The target is protein-L-isoaspartate O-methyltransferase from a Micrarchaeota archaeon.

Target sequence: MDSDAELVQQLLAGGWIRTERVKKAFLAVDRIFFVPEGARISAYEDYPMPIGYGQTISAPSVVAFMLEELDVQDGAKVLELGTGSGYNAALLSHLAGPKGKIVSVDIVPELTELAKNNLKKYGKAKNASLFSGDGSCGYDEEAPYDRIIVTAGMPYIEGHPLIKQLKADGKLIAPVGSRLHQDLILYSRGAYKKALPVMFVPLIGKCGFPRE

Starting nanobody (VHH) sequence: QVQLVESGGGLVQAGGSLRLSCAASGRTSSIYVVGWFRQAQGKEREFVATIIWRSGSTYYTNSVKGRFTISRDDATNTVYLQMNSLKPEDTAIYYCAALNFPSNRLPDEPENYQYWGQGTQVTVSS

Predicted structure:
Amino acid sequence: MDSDAELVQQLLAGGWIRTERVKKAFLAVDRIFFVPEGARISAYEDYPMPIGYGQTISAPSVVAFMLEELDVQDGAKVLELGTGSGYNAALLSHLAGPKGKIVSVDIVPELTELAKNNLKKYGKAKNASLFSGDGSCGYDEEAPYDRIIVTAGMPYIEGHPLIKQLKADGKLIAPVGSRLHQDLILYSRGAYKKALPVMFVPLIGKCGFPRE
Amino acid sequence: QVQLVESGGGLVQAGGSLRLSCAASGRTSSIYVVGWFRQAQGKEREFVATIIWRSGSTYYTNSVKGRFTISRDDATNTVYLQMNSLKPEDTAIYYCAALNFPSNRLPDEPENYQYWGQGTQVTVSS
């Protein structure tokens, strides 16, 4: 695939993108800005790519699935744990619109800087604030959130501090399970729903998994 | 829930070709990625090629690029590995592997696969 538009057509055909809002977000956020320079020839492949520090830029289909389930509304305040390359932060920024706000946290300071540089090159994510630190217990300073998305596997969700940082009518999506095997959990209004088994990298931190 | 059966291995002269097949059965509708790995005598299992099922995106280890082609047939739930210009160092047991879950882990690591076939021997004589 040679363009963002061709990638979007594949995601539609595969059923990963289902809504006009998510389609428009993927069309607006060109993935080329968020892949490593040595991997630009493959930027539009539906494949996770290494970005360093044991992390990846997730496959576009996985990102699309999670955004469709999360259903980010215009004006939403969103917490993302696992900033990575900044790709998902840019998509969230588009979905939330100019009245919304994205708070994105990564424990790896070098990834936070990478994401800031990528978002600067992309140029259209003014409502995204990126922080470095242990975000596994959330980011209480900006709580509460309309939406929380976790892009790395968590060991638990019941009783997790993230639940207290979610607005009463908010939604959360997170992979929950062991370091290797998790279920995507959708949380809303006290209900936990298993959406899909997944295999994500571990969320490192105090309320996540220990390093190595 | 998914069973994988490799076939097509055998003995071939250097410079020759073989086509491996991996037939998937069981709960195949949710296959996310299929990979080929190989293990030479006394060595660790190593990545050869992978295909993301829905997109058809393919990736190869450097030593096989331009010589090997991975492909899929949706109708028969079968993945192929066409191996051309075979070399003695391609001698190994070749394994098919599958993952039925979306993943943000790299698909070139064997520990990121859920199901494995029994393997098929490929022997390339000089």

Nothing here is measured; every structure and every effect on binding is a computed prediction.

The first mutant carries P102Y in the binder's CDR3 (numbering runs sequentially along each chain). P102 rests against the target's L196 and V198 and shares a main-chain hydrogen bond with its M199. With P102Y, the binder is expected to bind less tightly, so the starting design remains the parent. The tyrosine keeps the bond and the L196 contact but trades V198 for the target's W16, perhaps a poor exchange here.

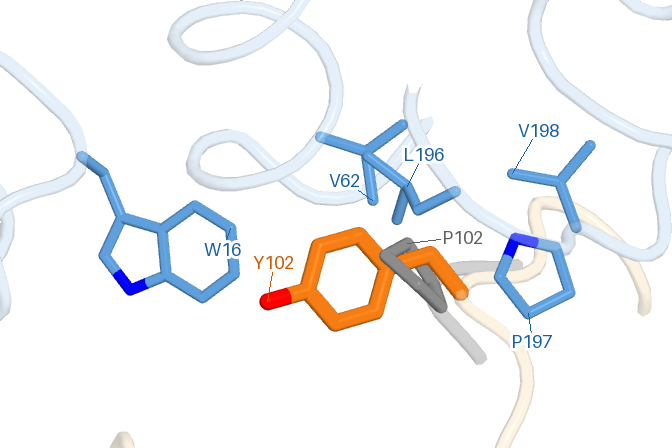
P102Y near the target's W16, L196 and V198, with the old side chain gray, the new one orange and target residues blue. Throughout, dashed lines are the polar contacts of just the one model drawn; the text follows the consensus of the predictions, so the two can differ.

Next comes R105E, also in CDR3. The arginine hydrogen-bonds to the target backbone at R179 and F200 and lies against L180, M199, F200 and V201. The edit may render the binder far less potent at binding than the parent, and is dropped. Glutamate touches only M199 and V201. Being shorter and unable to donate hydrogen bonds, it probably cannot satisfy the backbone carbonyls that arginine reaches.

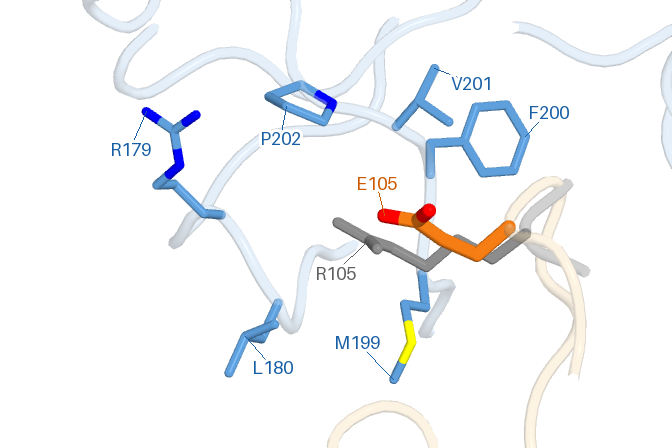
R105E beside the target's R179, L180 and M199 through P202.

L106H replaces a CDR3 leucine that touches the target's M49, P50 and T56. Engineered into the parent, it is predicted to roughly preserve binding, and the parent stays. Histidine loses M49 but still meets P50 and T56, which suggests that this spot does not need a strictly hydrophobic residue.

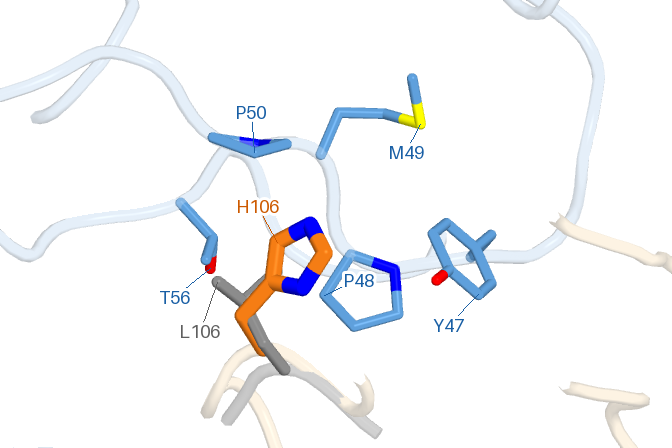
L106H with the target's M49, P50 and T56.

N104D alters a CDR3 asparagine whose main chain hydrogen-bonds to the target's T56 and M199. It also bonds to the target backbone at T151 and V201 and touches S58 and F200. With N104D, binding is expected to be weaker, and the edit is discarded. The T151 bond and S58 contact disappear. Aspartate has nearly the same shape but lacks the amide NH2, the likely donor to T151.

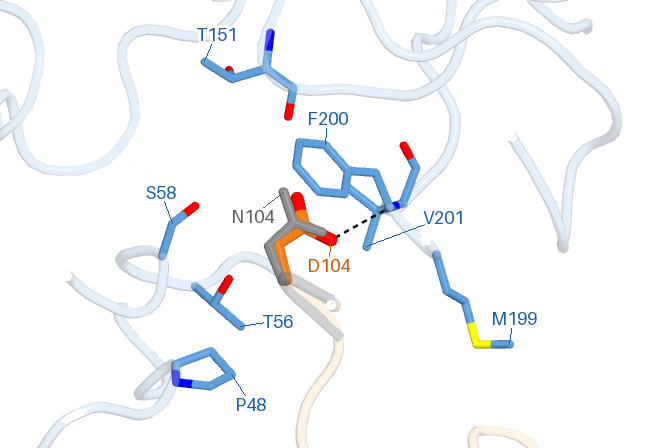
N104D among the target's T56, S58, T151 and V201.

In CDR2, S55R replaces a serine that only grazes the target's Q10 and D46. This mutant is predicted to be a less potent binder than the parent and is set aside. Arginine makes fuller contact with both residues, so the contacts do not explain the loss.

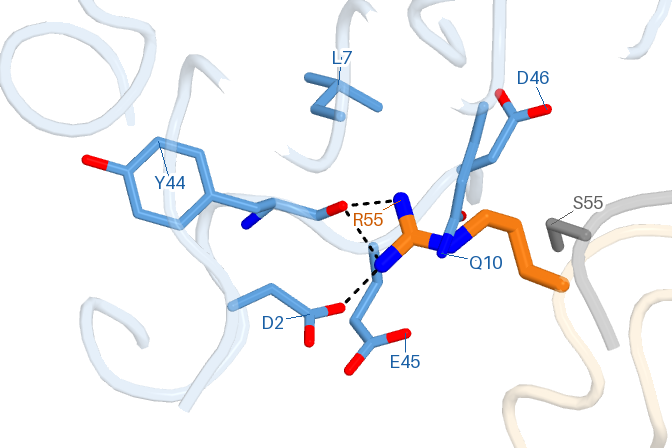
S55R near the target's Q10, E45 and D46.

P102F returns to the binder proline that sits on the target's L196 and V198. The edit leaves modelled binding about where it was, and proline stays. Phenylalanine keeps those contacts, reaches the target's W16, S61, V62 and F65, and adds a main-chain bond to P197. Elsewhere, the binder's S57 and N104 lose their packing against the target's E45 and S58, respectively. Small shifts to accommodate the ring may offset what it gains.

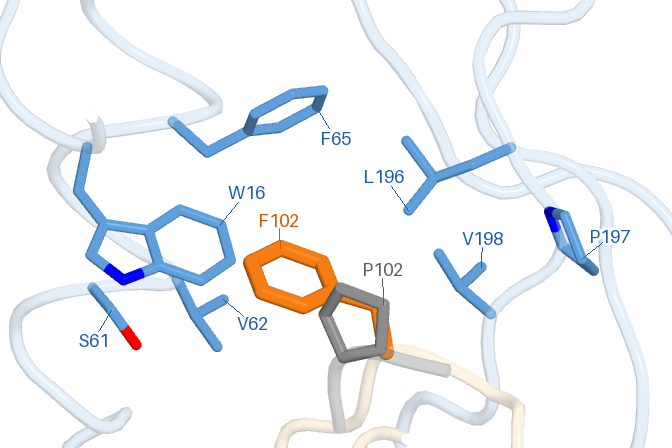
P102F with the target's W16, V62, F65, L196 and V198.

L99D changes a CDR3 leucine that leans on the target's M199. With this edit, the binder is expected to bind far less tightly, so leucine is retained. Aspartate makes only glancing contact with the target's H181 and M199. The likely cost is twofold: hydrophobic packing is lost, and a charge that prefers water is placed beside a nonpolar side chain.

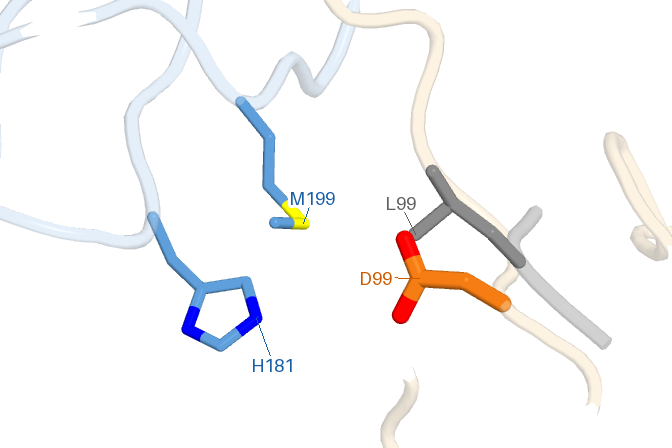
L99D beside the target's H181 and M199.

Y59I replaces a CDR2 tyrosine lying against the target's Y47. The mutant is computed to bind about as potently as the parent and is not adopted. Isoleucine still meets Y47, so an aromatic ring seems dispensable here.

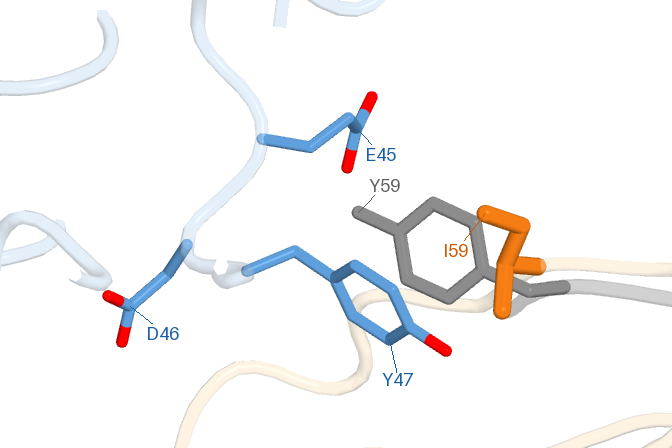
Y59I with the target's E45, D46 and Y47.

R105F revisits the binder arginine that bonds to the target backbone at R179 and F200. Built into the parent, it is predicted to loosen binding greatly, and is rejected. Phenylalanine retains the packing against the target's L180, M199, F200 and V201 but makes neither hydrogen bond. Together with R105E, this suggests that arginine's hydrogen bonds, and possibly its positive charge, supply something that bulk alone cannot.

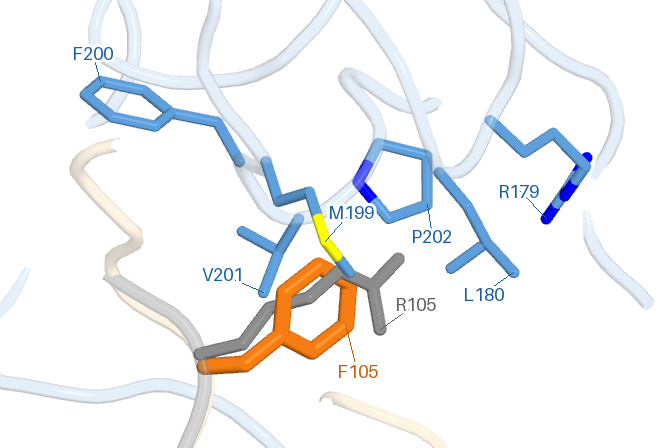
R105F among the target's R179, L180, F200 and V201.

F101V edits a CDR3 phenylalanine that contacts the target's P197 and V198. With F101V, the binder is expected to bind more tightly, and this mutant becomes the parent. Valine touches the same residues, so the contacts offer no explanation. One possibility is that its β-branched side chain favors an extended backbone suited to lying along the target's strand.

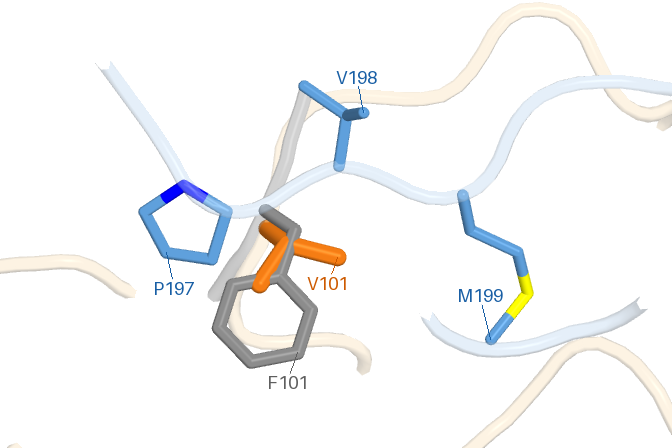
F101V against the target's P197, V198 and M199.

In the new parent, the binder's L106 touches the target's P50 and T56, and L106R changes it to arginine. Predicted binding potency is about equal to the parent's, so leucine stays. Arginine only brushes those residues, while the binder's S57 gains a hydrogen bond to the target backbone at D46. That bond may compensate, although the histidine result also points to a tolerant position.

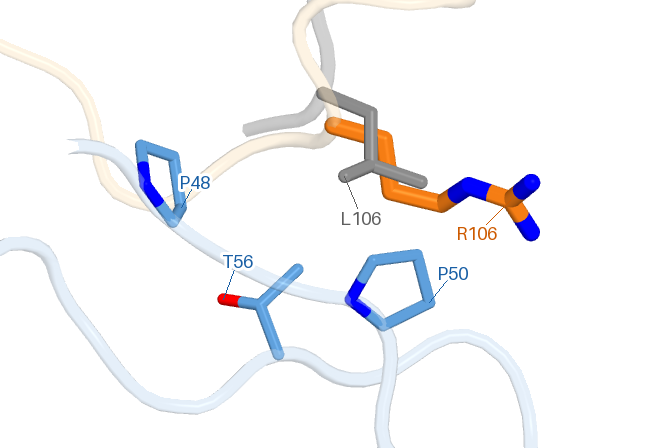
L106R near the target's P48, P50 and T56.

I52Y replaces a CDR2 isoleucine that rests on the target's Y47. Engineered into the parent, the edit tightens modelled binding and is carried forward alongside F101V. Tyrosine keeps Y47 and extends to the target's P48, though the binder's P107 loses its own contact with Y47. Aromatic rings pair well with both tyrosine and proline, so broader coverage of this loop may explain the gain.

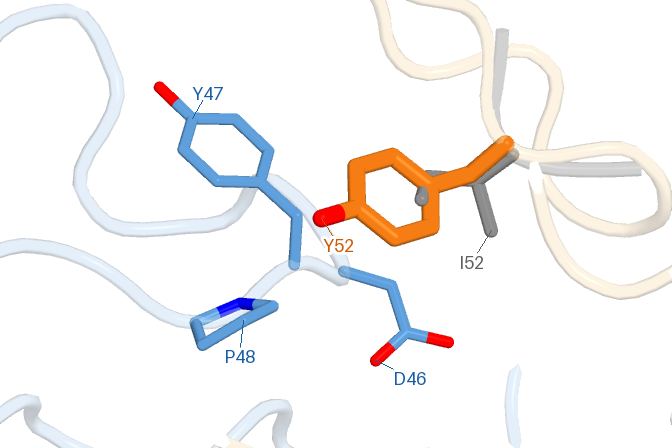
I52Y with the target's D46, Y47 and P48.

N104S shortens the binder asparagine that bonds to the target backbone at T151 and V201. The mutant is expected to bind less tightly than the parent and is not kept. Serine holds the bonds to the target's T56, M199 and V201 but, like aspartate, loses T151 and S58. Asparagine appears to combine the reach and the donor group needed to bridge T151 and V201.

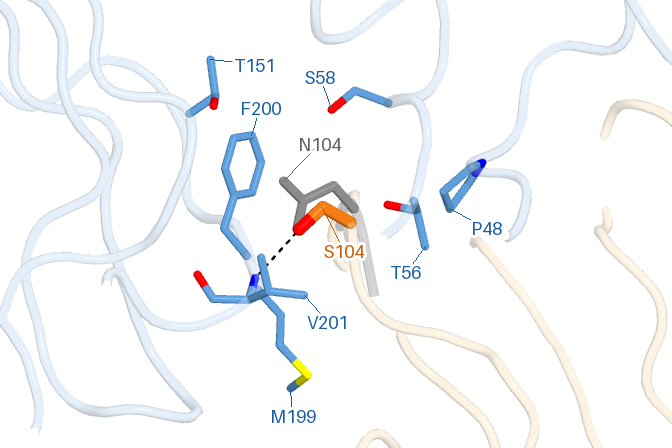
N104S among the target's T56, S58, T151 and V201.

P102Y is now tried in the parent carrying F101V and I52Y, where the proline still contacts the target's L196 and V198. This time the edit is predicted to leave the binder about equally potent, and proline is retained. Tyrosine again trades V198 for W16, but also reaches the target's V62, while the binder's L106 picks up the target's G54. These additions may explain why the earlier penalty is absent, as an edit's effect can depend on its background.

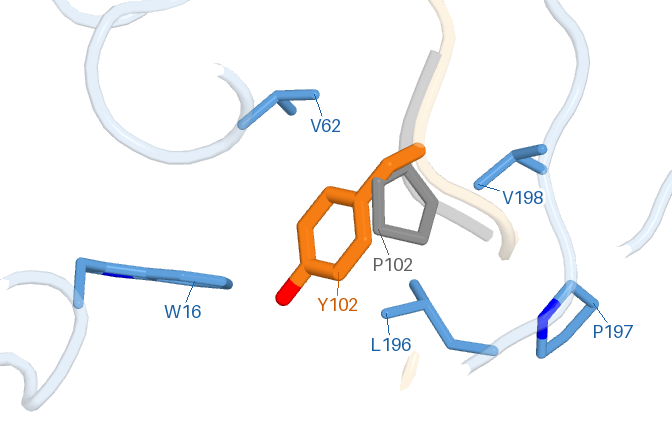
P102Y beside the target's W16, V62, L196 and V198.

S103T adds a methyl group to a CDR3 serine that touches the target's M199 and hydrogen-bonds to its backbone. The edit is predicted to tighten binding and is kept. Threonine preserves both interactions. Elsewhere, the binder's S55 gains a bond to the target backbone at D46, its L106 meets the target's G54, and its N104 loses contact with the target's S58. Branching may steady the loop while retaining the hydroxyl, though these other shifts could also contribute.

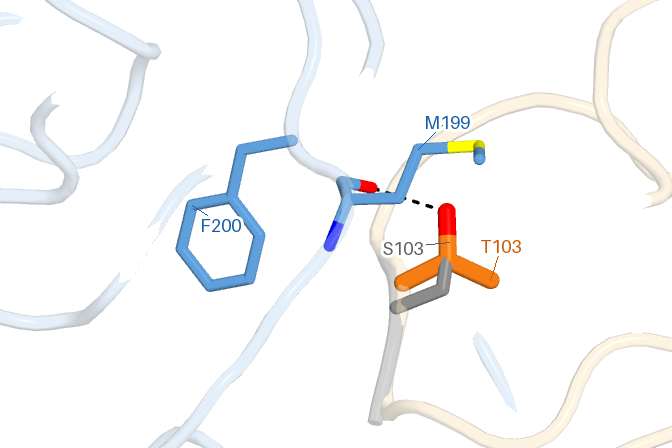
S103T with the target's M199 and F200.

The best design overall combines F101V, I52Y and S103T. It is predicted to bind far better than the starting nanobody, and its interface is modelled with confidence.

Final sequence: QVQLVESGGGLVQAGGSLRLSCAASGRTSSIYVVGWFRQAQGKEREFVATIYWRSGSTYYTNSVKGRFTISRDDATNTVYLQMNSLKPEDTAIYYCAALNVPTNRLPDEPENYQYWGQGTQVTVSS

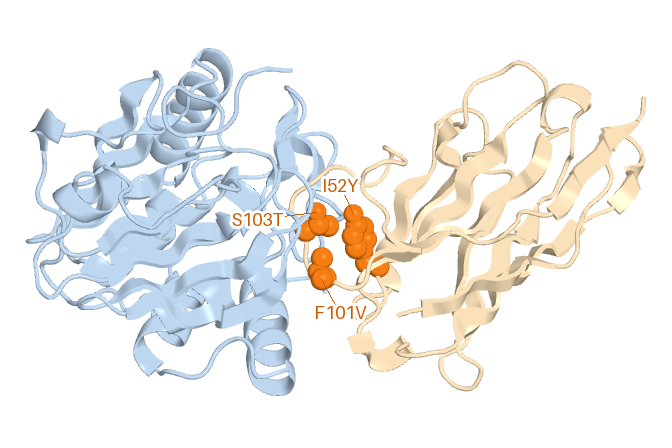
The final complex, with the target pale blue, the binder pale orange and the side chains changed by I52Y, F101V and S103T as orange spheres.

The predictions favor a binder whose CDR3 follows the target's L196 through V201 and hydrogen-bonds to its backbone. On the binder, that means arginine at 105 and asparagine at 104 for their hydrogen bonds, and a hydrophobic leucine at 99 against the target's M199. Compact, β-branched residues are preferred between them: valine at 101 and the hydroxyl-bearing threonine at 103. Proline suffices at 102, where aromatic rings bring no predicted gain. In CDR2, the predictions favor tyrosine at 52 to cover the target's Y47 and P48, while binder positions 59 and 106 tolerate the replacements tried. They argue against aspartate at 99, arginine at 55, and giving up the side-chain hydrogen bonds at 104 or 105, even for a residue of similar shape or packing.